The starting design was a 63-residue minibinder that laid its first helix across a DUF4913 domain-containing protein from Arthrobacter jiangjiafuii.

Target sequence: MRHAPVSRSVNEFFRDYLRHVYKRRVGHSRCWNPEWWRVDEAVVRLESLWRAWEFLRQDASTGTSIWFRDHADHHMNALMDADGPFGDSLAETGWGDPLPHTEPPEGLFPDIRE

Starting binder sequence: MLSEDEKLIVRRFLLQLQLRAEEYGIKSIEQLPDYTFIVKTKEGTYIAKLIDGKYKAEFIPNQ

Predicted structure:
């Protein structure tokens, strides 16, 4: 990667950025599980979203706007859909709360080059 | 016998390798019965072993 990433893993990306900037009231019409890292679809979509963010944020003019339009809204709407991967979640949040998150077990997001 | 957490760790390790195959230059991935992964790349081979619920890798560079 030519530019050093802000996050070292998809877990850091979600925990430190996404859950704080992509807030939706969970438990009404949208679903999210604090243990999202147990669900393969969520991990794959969030990994894709994180990698797109690391690339697009380098364009100060339109990168973040394009990232929201083309990537974040697409993947997050799919994951939060009541018929999606988190439809059985009982987690609830109020307005302004970060998305639910429980820290994964140590070693779940390794980098083999370390 | 792997615990449920260890099963998740093994499956997620394989998923990560598959997702990052191009970035890591991965040519092949072999999973052994003891859950060791042999990962051949353009630069060498990683031997990743499951130790105490975590993967630890040794890198053997190409000649």
């Amino acid at each position: 990667m030519r530019h050093a990433p802000v996050s070292r893993s998809v877990n850091e990306f979600f925990r430190d950025y996404l859950r704080h900037v992509y807030k939706r009231r969970v438990g009404h019409s949208r679903c999210w599980n604090p243990e999202w890292w147990r669900v393969d679809e969520a991990v794959v979509r969030l990994e894709s979203l994180w990698r797109a963010w690391e690339f697009l944020r380098q364009d100060a003019s339109t990168g973040t706007s394009i990232w929201f339009r083309d990537h974040a809204d697409h993947h997050m709407n799919a994951l939060m859909d009541a018929d999606g991967p988190f439809g059985d979640s009982l987690a609830e949040t109020g307005w302004g709360d970060p998305l639910p998150h429980t820290e994964p077990p140590e070693g779940l997001f390794p980098d083999i080059r370390e | 016998m792997l615990s449920e957490d260890e099963k998740l760790i093994v499956r997620r390790f394989l998923l990560q390798l598959q997702l990052r195959a191009e970035e890591y230059g991965i040519k092949s991935i072999e999973q052994l019965p003891d859950y060791t992964f042999i990962v051949k790349t353009k630069e060498g081979t990683y031997i990743a072993k499951l130790i105490d619920g975590k993967y630890k890798a040794e890198f053997i560079p190409n000649q």

The binder's helix spanned a helical stretch of the target, from Trp37 to Arg51, and a loop near the end of the target chain that included Leu108, Pro110 and Ile112. Hydrophobic side chains rested on both, while binder Arg11 and Arg12 formed salt bridges with target Asp40, Arg20 with target Glu47, and Glu23 with target Arg51 and Arg113. All structures and binding effects described here came from computation, not experiment.

The model suggested that the first substitution, p.Arg12Asn, raised affinity. Binder Arg12 had reached target Asp40, Val43, Leu108 and the Trp37 backbone. The shorter asparagine kept only Leu108 but added a hydrogen bond to its backbone, so a compact polar group may have suited the loop better. This became the best design so far.

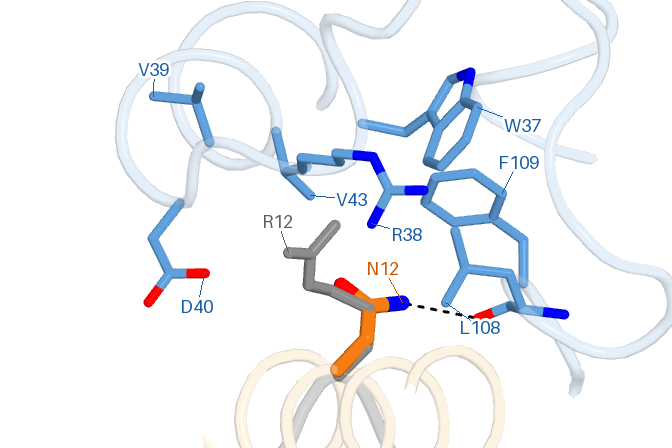
The p.Arg12Asn site near target Trp37, Asp40 and Leu108, with the old side chain in gray, the new one in orange and target residues in blue. These views use one predicted model apiece and draw its polar contacts as dashes; a bond that most other predictions lack is treated as absent in the text.

Adding p.Gln16Leu raised predicted affinity again, and it was kept. With Asn12 in place, binder Gln16 had only grazed target Phe109 and Pro110. Leucine settled against Phe109, probably a better match for that nonpolar ring than an amide.

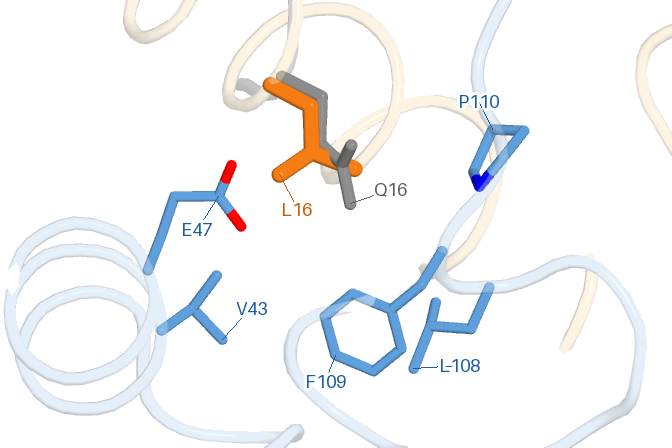
The p.Gln16Leu substitution beside target Phe109 and Pro110.

Swapping in p.Arg20Tyr gave a weaker predicted binder, so arginine stayed. Tyrosine lay against target Glu47 and Arg51 and hydrogen-bonded to the glutamate, but could not replace the salt bridge to it. Binder Leu16 also lost target Phe109. These losses apparently outweighed removing a positive charge from beside target Arg51 and Arg113.

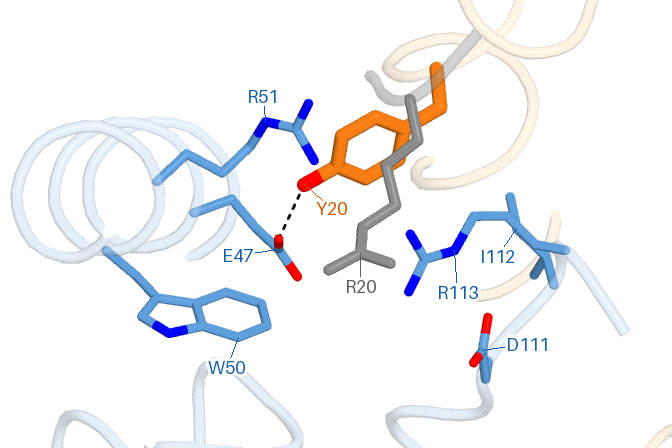
The p.Arg20Tyr substitution among target Glu47, Arg51 and Arg113.

With p.Leu8Asn + p.Arg20Gln, the target was expected to be held far more weakly. The pair removed a leucine that had touched target Trp37 and Leu108, along with the charge that had paired with target Glu47. The mutant could not be placed reliably on the target, leaving its contacts and each substitution's share unknown. It was dropped.

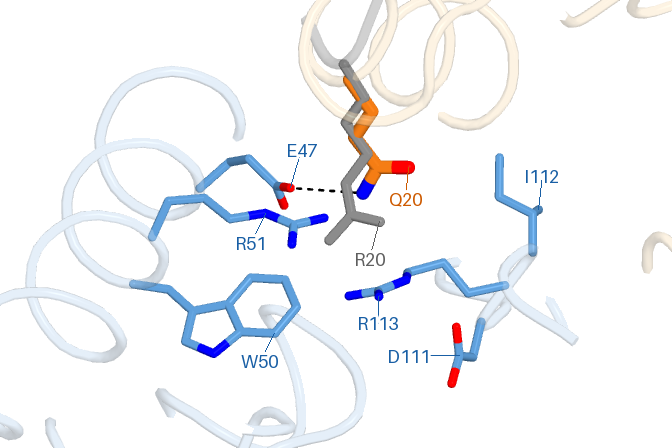
The p.Arg20Gln substitution near target Glu47, Trp50 and Arg51.

The p.Phe13Tyr + p.Leu17Ala mutant showed improved computed binding and became the best design so far. Tyrosine preserved the ring's contacts with target Pro110 and Ile112 and added a hydrogen bond to the Ile112 backbone, while alanine gave up most of leucine's contact with that residue. Binder Arg20 also gained a bond to the target's Pro110 backbone. This comparison alone could not divide the credit.

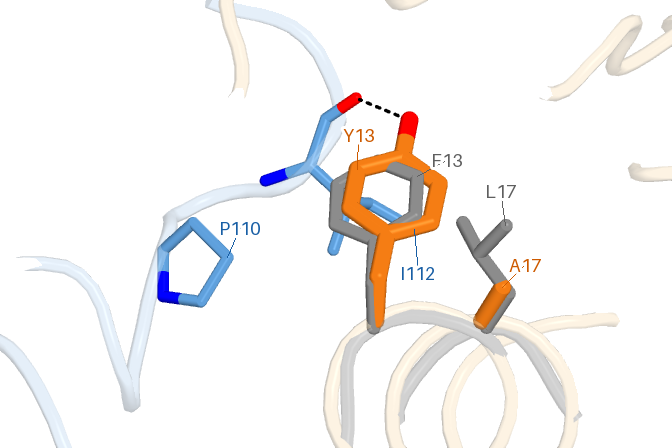
The p.Phe13Tyr + p.Leu17Ala substitutions beside target Pro110 and Ile112.

The model suggested that the reversal p.Tyr13Phe left affinity far lower. Without its hydroxyl, the ring still met target Ile112 but lost the backbone hydrogen bond and its contact with target Pro110. The hydroxyl therefore seemed important, at least alongside binder Ala17, and tyrosine was retained.

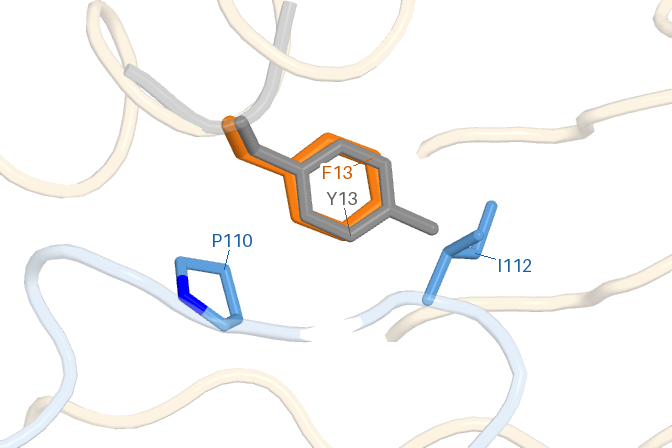
The p.Tyr13Phe substitution beside target Pro110 and Ile112.

Together, p.Arg11Lys + p.Lys49Arg raised predicted affinity, and both were carried forward. Binder Lys11 kept the salt bridge to target Asp40 but gave up arginine's bonds to the backbone of target Trp37 and Arg38. Binder Asn12 lost its backbone bond too. Position 49, on the binder's third strand, made no lasting target contact before or after. The contacts did not explain this gain.

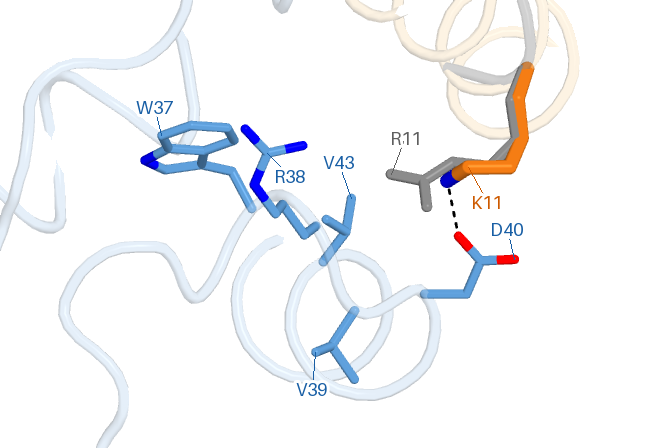
The p.Arg11Lys substitution near target Trp37, Arg38 and Asp40.

Swapping in p.Lys11Arg + p.Arg20Lys left a weaker binder in the model, and neither was kept. Binder Arg11 recovered its backbone bonds. Lys20 still paired with target Glu47 but lacked arginine's hydrogen bonds to the backbone of target Pro110 and Asp111. Arginine's broad guanidinium group can serve several partners at once, a plausible advantage here, although neither change was tested alone.

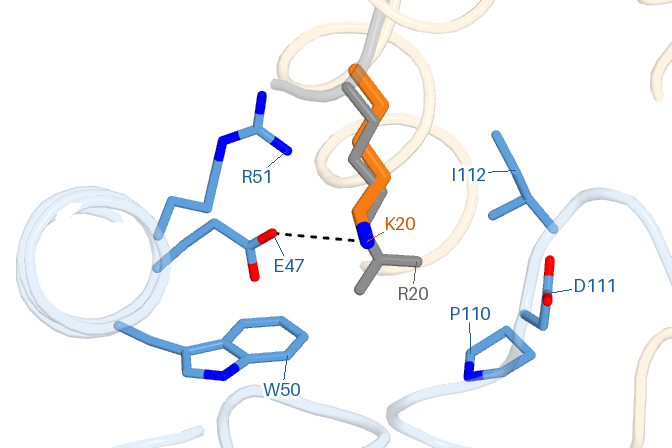
The p.Arg20Lys substitution among target Glu47, Pro110 and Asp111.

With p.Leu15Ile + p.Tyr24Phe, the predicted hold on the target was far weaker, and the pair was discarded. Binder Leu15 had touched target Asp40, Val43 and Val44, whereas isoleucine, which branches closer to the backbone, reached only Asp40. Phenylalanine stayed against target Ile112 and Arg113 but lost tyrosine's hydrogen bonds to Asp111. Either loss could have contributed.

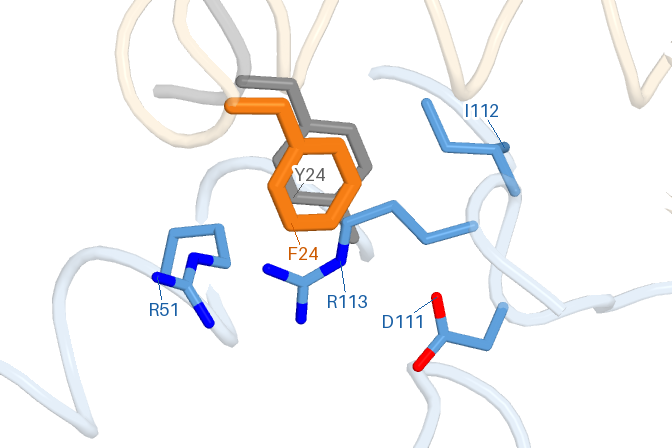
The p.Tyr24Phe substitution near target Asp111, Ile112 and Arg113.

The p.Leu8Asp mutant showed reduced computed binding and was set aside. Leucine had nestled against target Trp37, Arg38 and Leu108, while aspartate offered only a salt bridge to Arg38. An ion pair was apparently a poor trade for covering that largely hydrophobic patch.

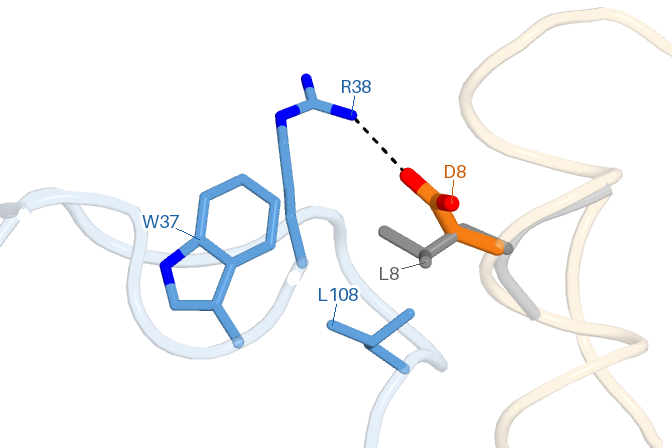
The p.Leu8Asp substitution beside target Trp37, Arg38 and Leu108.

The model suggested that p.Tyr24Phe on its own lowered affinity, so tyrosine stayed. The hydrogen bonds to target Asp111 vanished again, as did binder Arg20's bonds to the loop backbone, hinting that the hydroxyl helped position the loop. The drop was smaller than when p.Leu15Ile came with it, suggesting that isoleucine had carried its own cost.

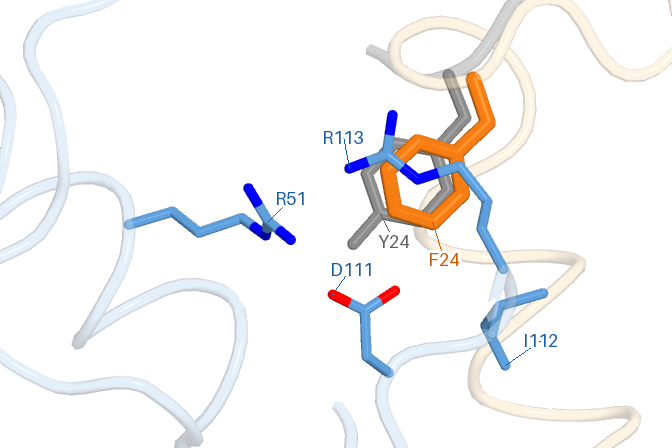
The p.Tyr24Phe substitution with target Arg51, Asp111, Ile112 and Arg113.

The combination p.Lys11Pro + p.Ala57Ser lowered predicted affinity sharply and was not adopted. Proline lost the salt bridge to target Asp40 and, lacking a backbone NH, may have disturbed the binder's helix. On the fourth strand, serine kept the backbone pairing with target Glu114 but exchanged alanine's packing against Arg113 and Glu114 for a hydrogen bond to the target's Ile112 backbone.

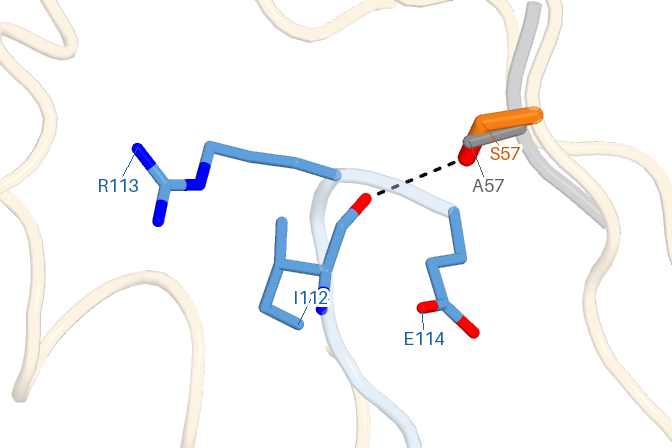
The p.Ala57Ser substitution beside target Ile112, Arg113 and Glu114.

Swapping in p.Ala17Lys made for a far weaker predicted binder. Alanine had merely brushed target Ile112, and lysine found no stable partner. Meanwhile, binder Tyr13 lost both its packing and its hydrogen bond with Ile112. A long, charged side chain probably unsettled this nonpolar corner, and alanine remained.

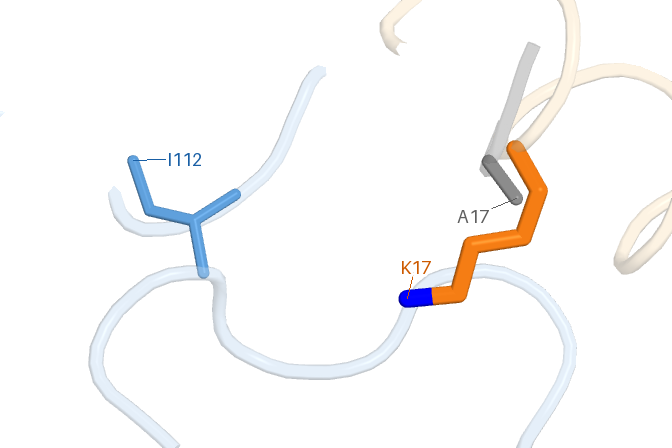
The p.Ala17Lys substitution near target Ile112.

With p.Asn12Val + p.Glu23Gln, the target was expected to be held much more loosely, and both were dropped. Valine kept asparagine's contact with target Leu108 and added Phe109, but neutral glutamine lost the salt bridge to target Arg51. Binder Arg20 also let go of the loop backbone. The missing charge was a plausible cause, though valine could have shared the blame.

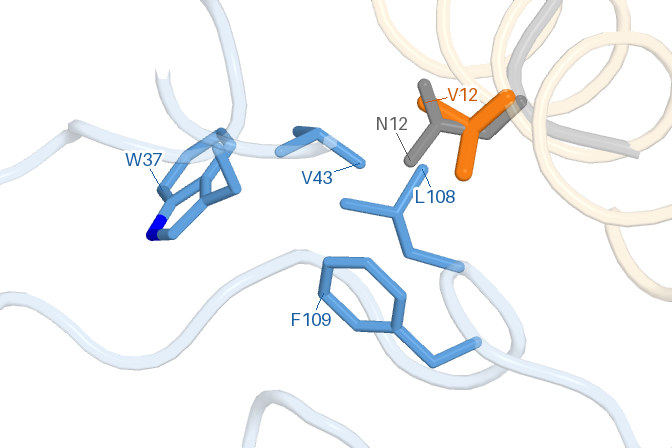
The p.Asn12Val substitution near target Leu108 and Phe109.

The p.Leu15Phe mutant showed reduced binding in the model and was not kept. The ring retained target Val43 and Val44 but lost Asp40, and binder Leu8, Lys11 and Leu19 each lost some packing against the target's helical stretch. The extra bulk may have nudged the surfaces apart.

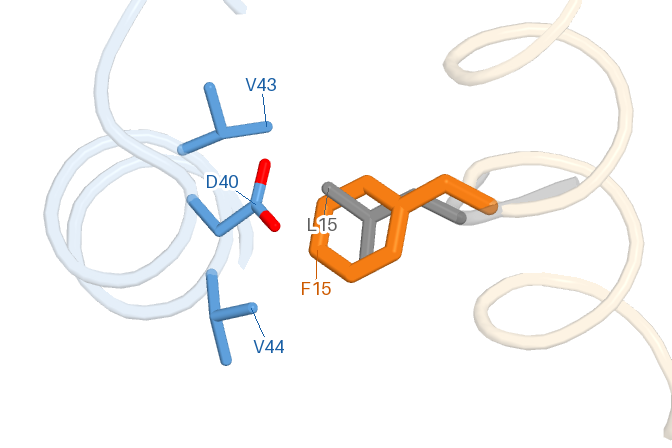
The p.Leu15Phe substitution beside target Asp40, Val43 and Val44.

The model suggested that p.Ala57Ser alone left affinity lower, though less so than when paired with proline, and alanine stayed. Serine again traded packing for a bond to the target's Ile112 backbone. This time binder Tyr13 lost its own bond there, so the two hydroxyls may have competed, and binder Arg20 lost its bonds to the loop.

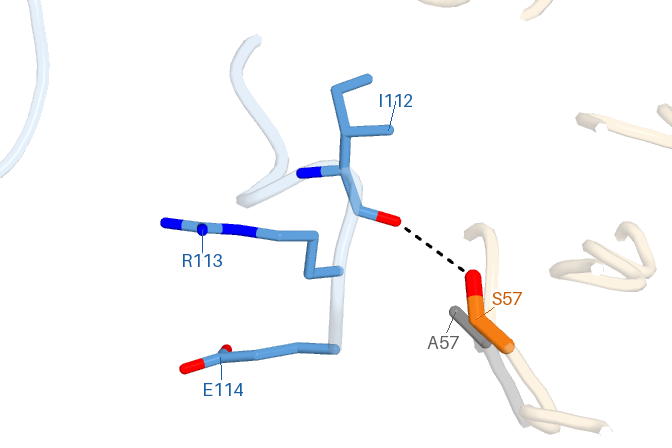
The p.Ala57Ser substitution with target Ile112, Arg113 and Glu114.

The best design overall carried p.Arg11Lys + p.Arg12Asn + p.Phe13Tyr + p.Gln16Leu + p.Leu17Ala + p.Lys49Arg. It was predicted to bind far better than the starting design, with a confidently modelled interface.

Final binder sequence: MLSEDEKLIVKNYLLLAQLRAEEYGIKSIEQLPDYTFIVKTKEGTYIARLIDGKYKAEFIPNQ

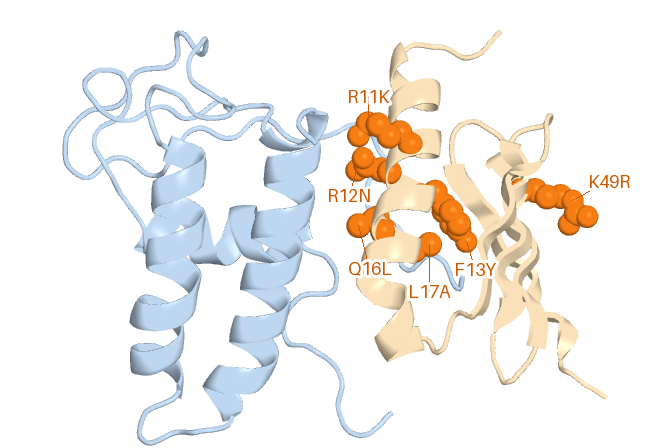
The final complex, with the target in pale blue, the binder in pale orange and side chains that differ from the start as orange spheres.

The predictions favored a binder helix that packed against both parts of the target while hydrogen-bonding to its loop. Leucines suited binder positions 8, 15 and 16, facing target Trp37 and Leu108, Val43 and Val44, and Phe109 and Pro110, respectively. Binder Tyr13, Arg20 and Tyr24 secured the target backbone from Pro110 to Ile112. Positive charges at binder positions 11 and 20 met target Asp40 and Glu47, and a negative one at 23 met Arg51. Compact residues completed the binder's fit, with asparagine at 12 and alanine at 17 and 57.

The changes to avoid, by these predictions, were removing either tyrosine hydroxyl, replacing Arg20, putting a charge at 8 or 17, reshaping Leu15 and adding a hydroxyl at 57. Proline at 11, valine at 12 and a neutral residue at 23 were also suspect, though tested only in pairs. Above all, the modelled target favored side chains that left the network of hydrogen bonds to its loop intact.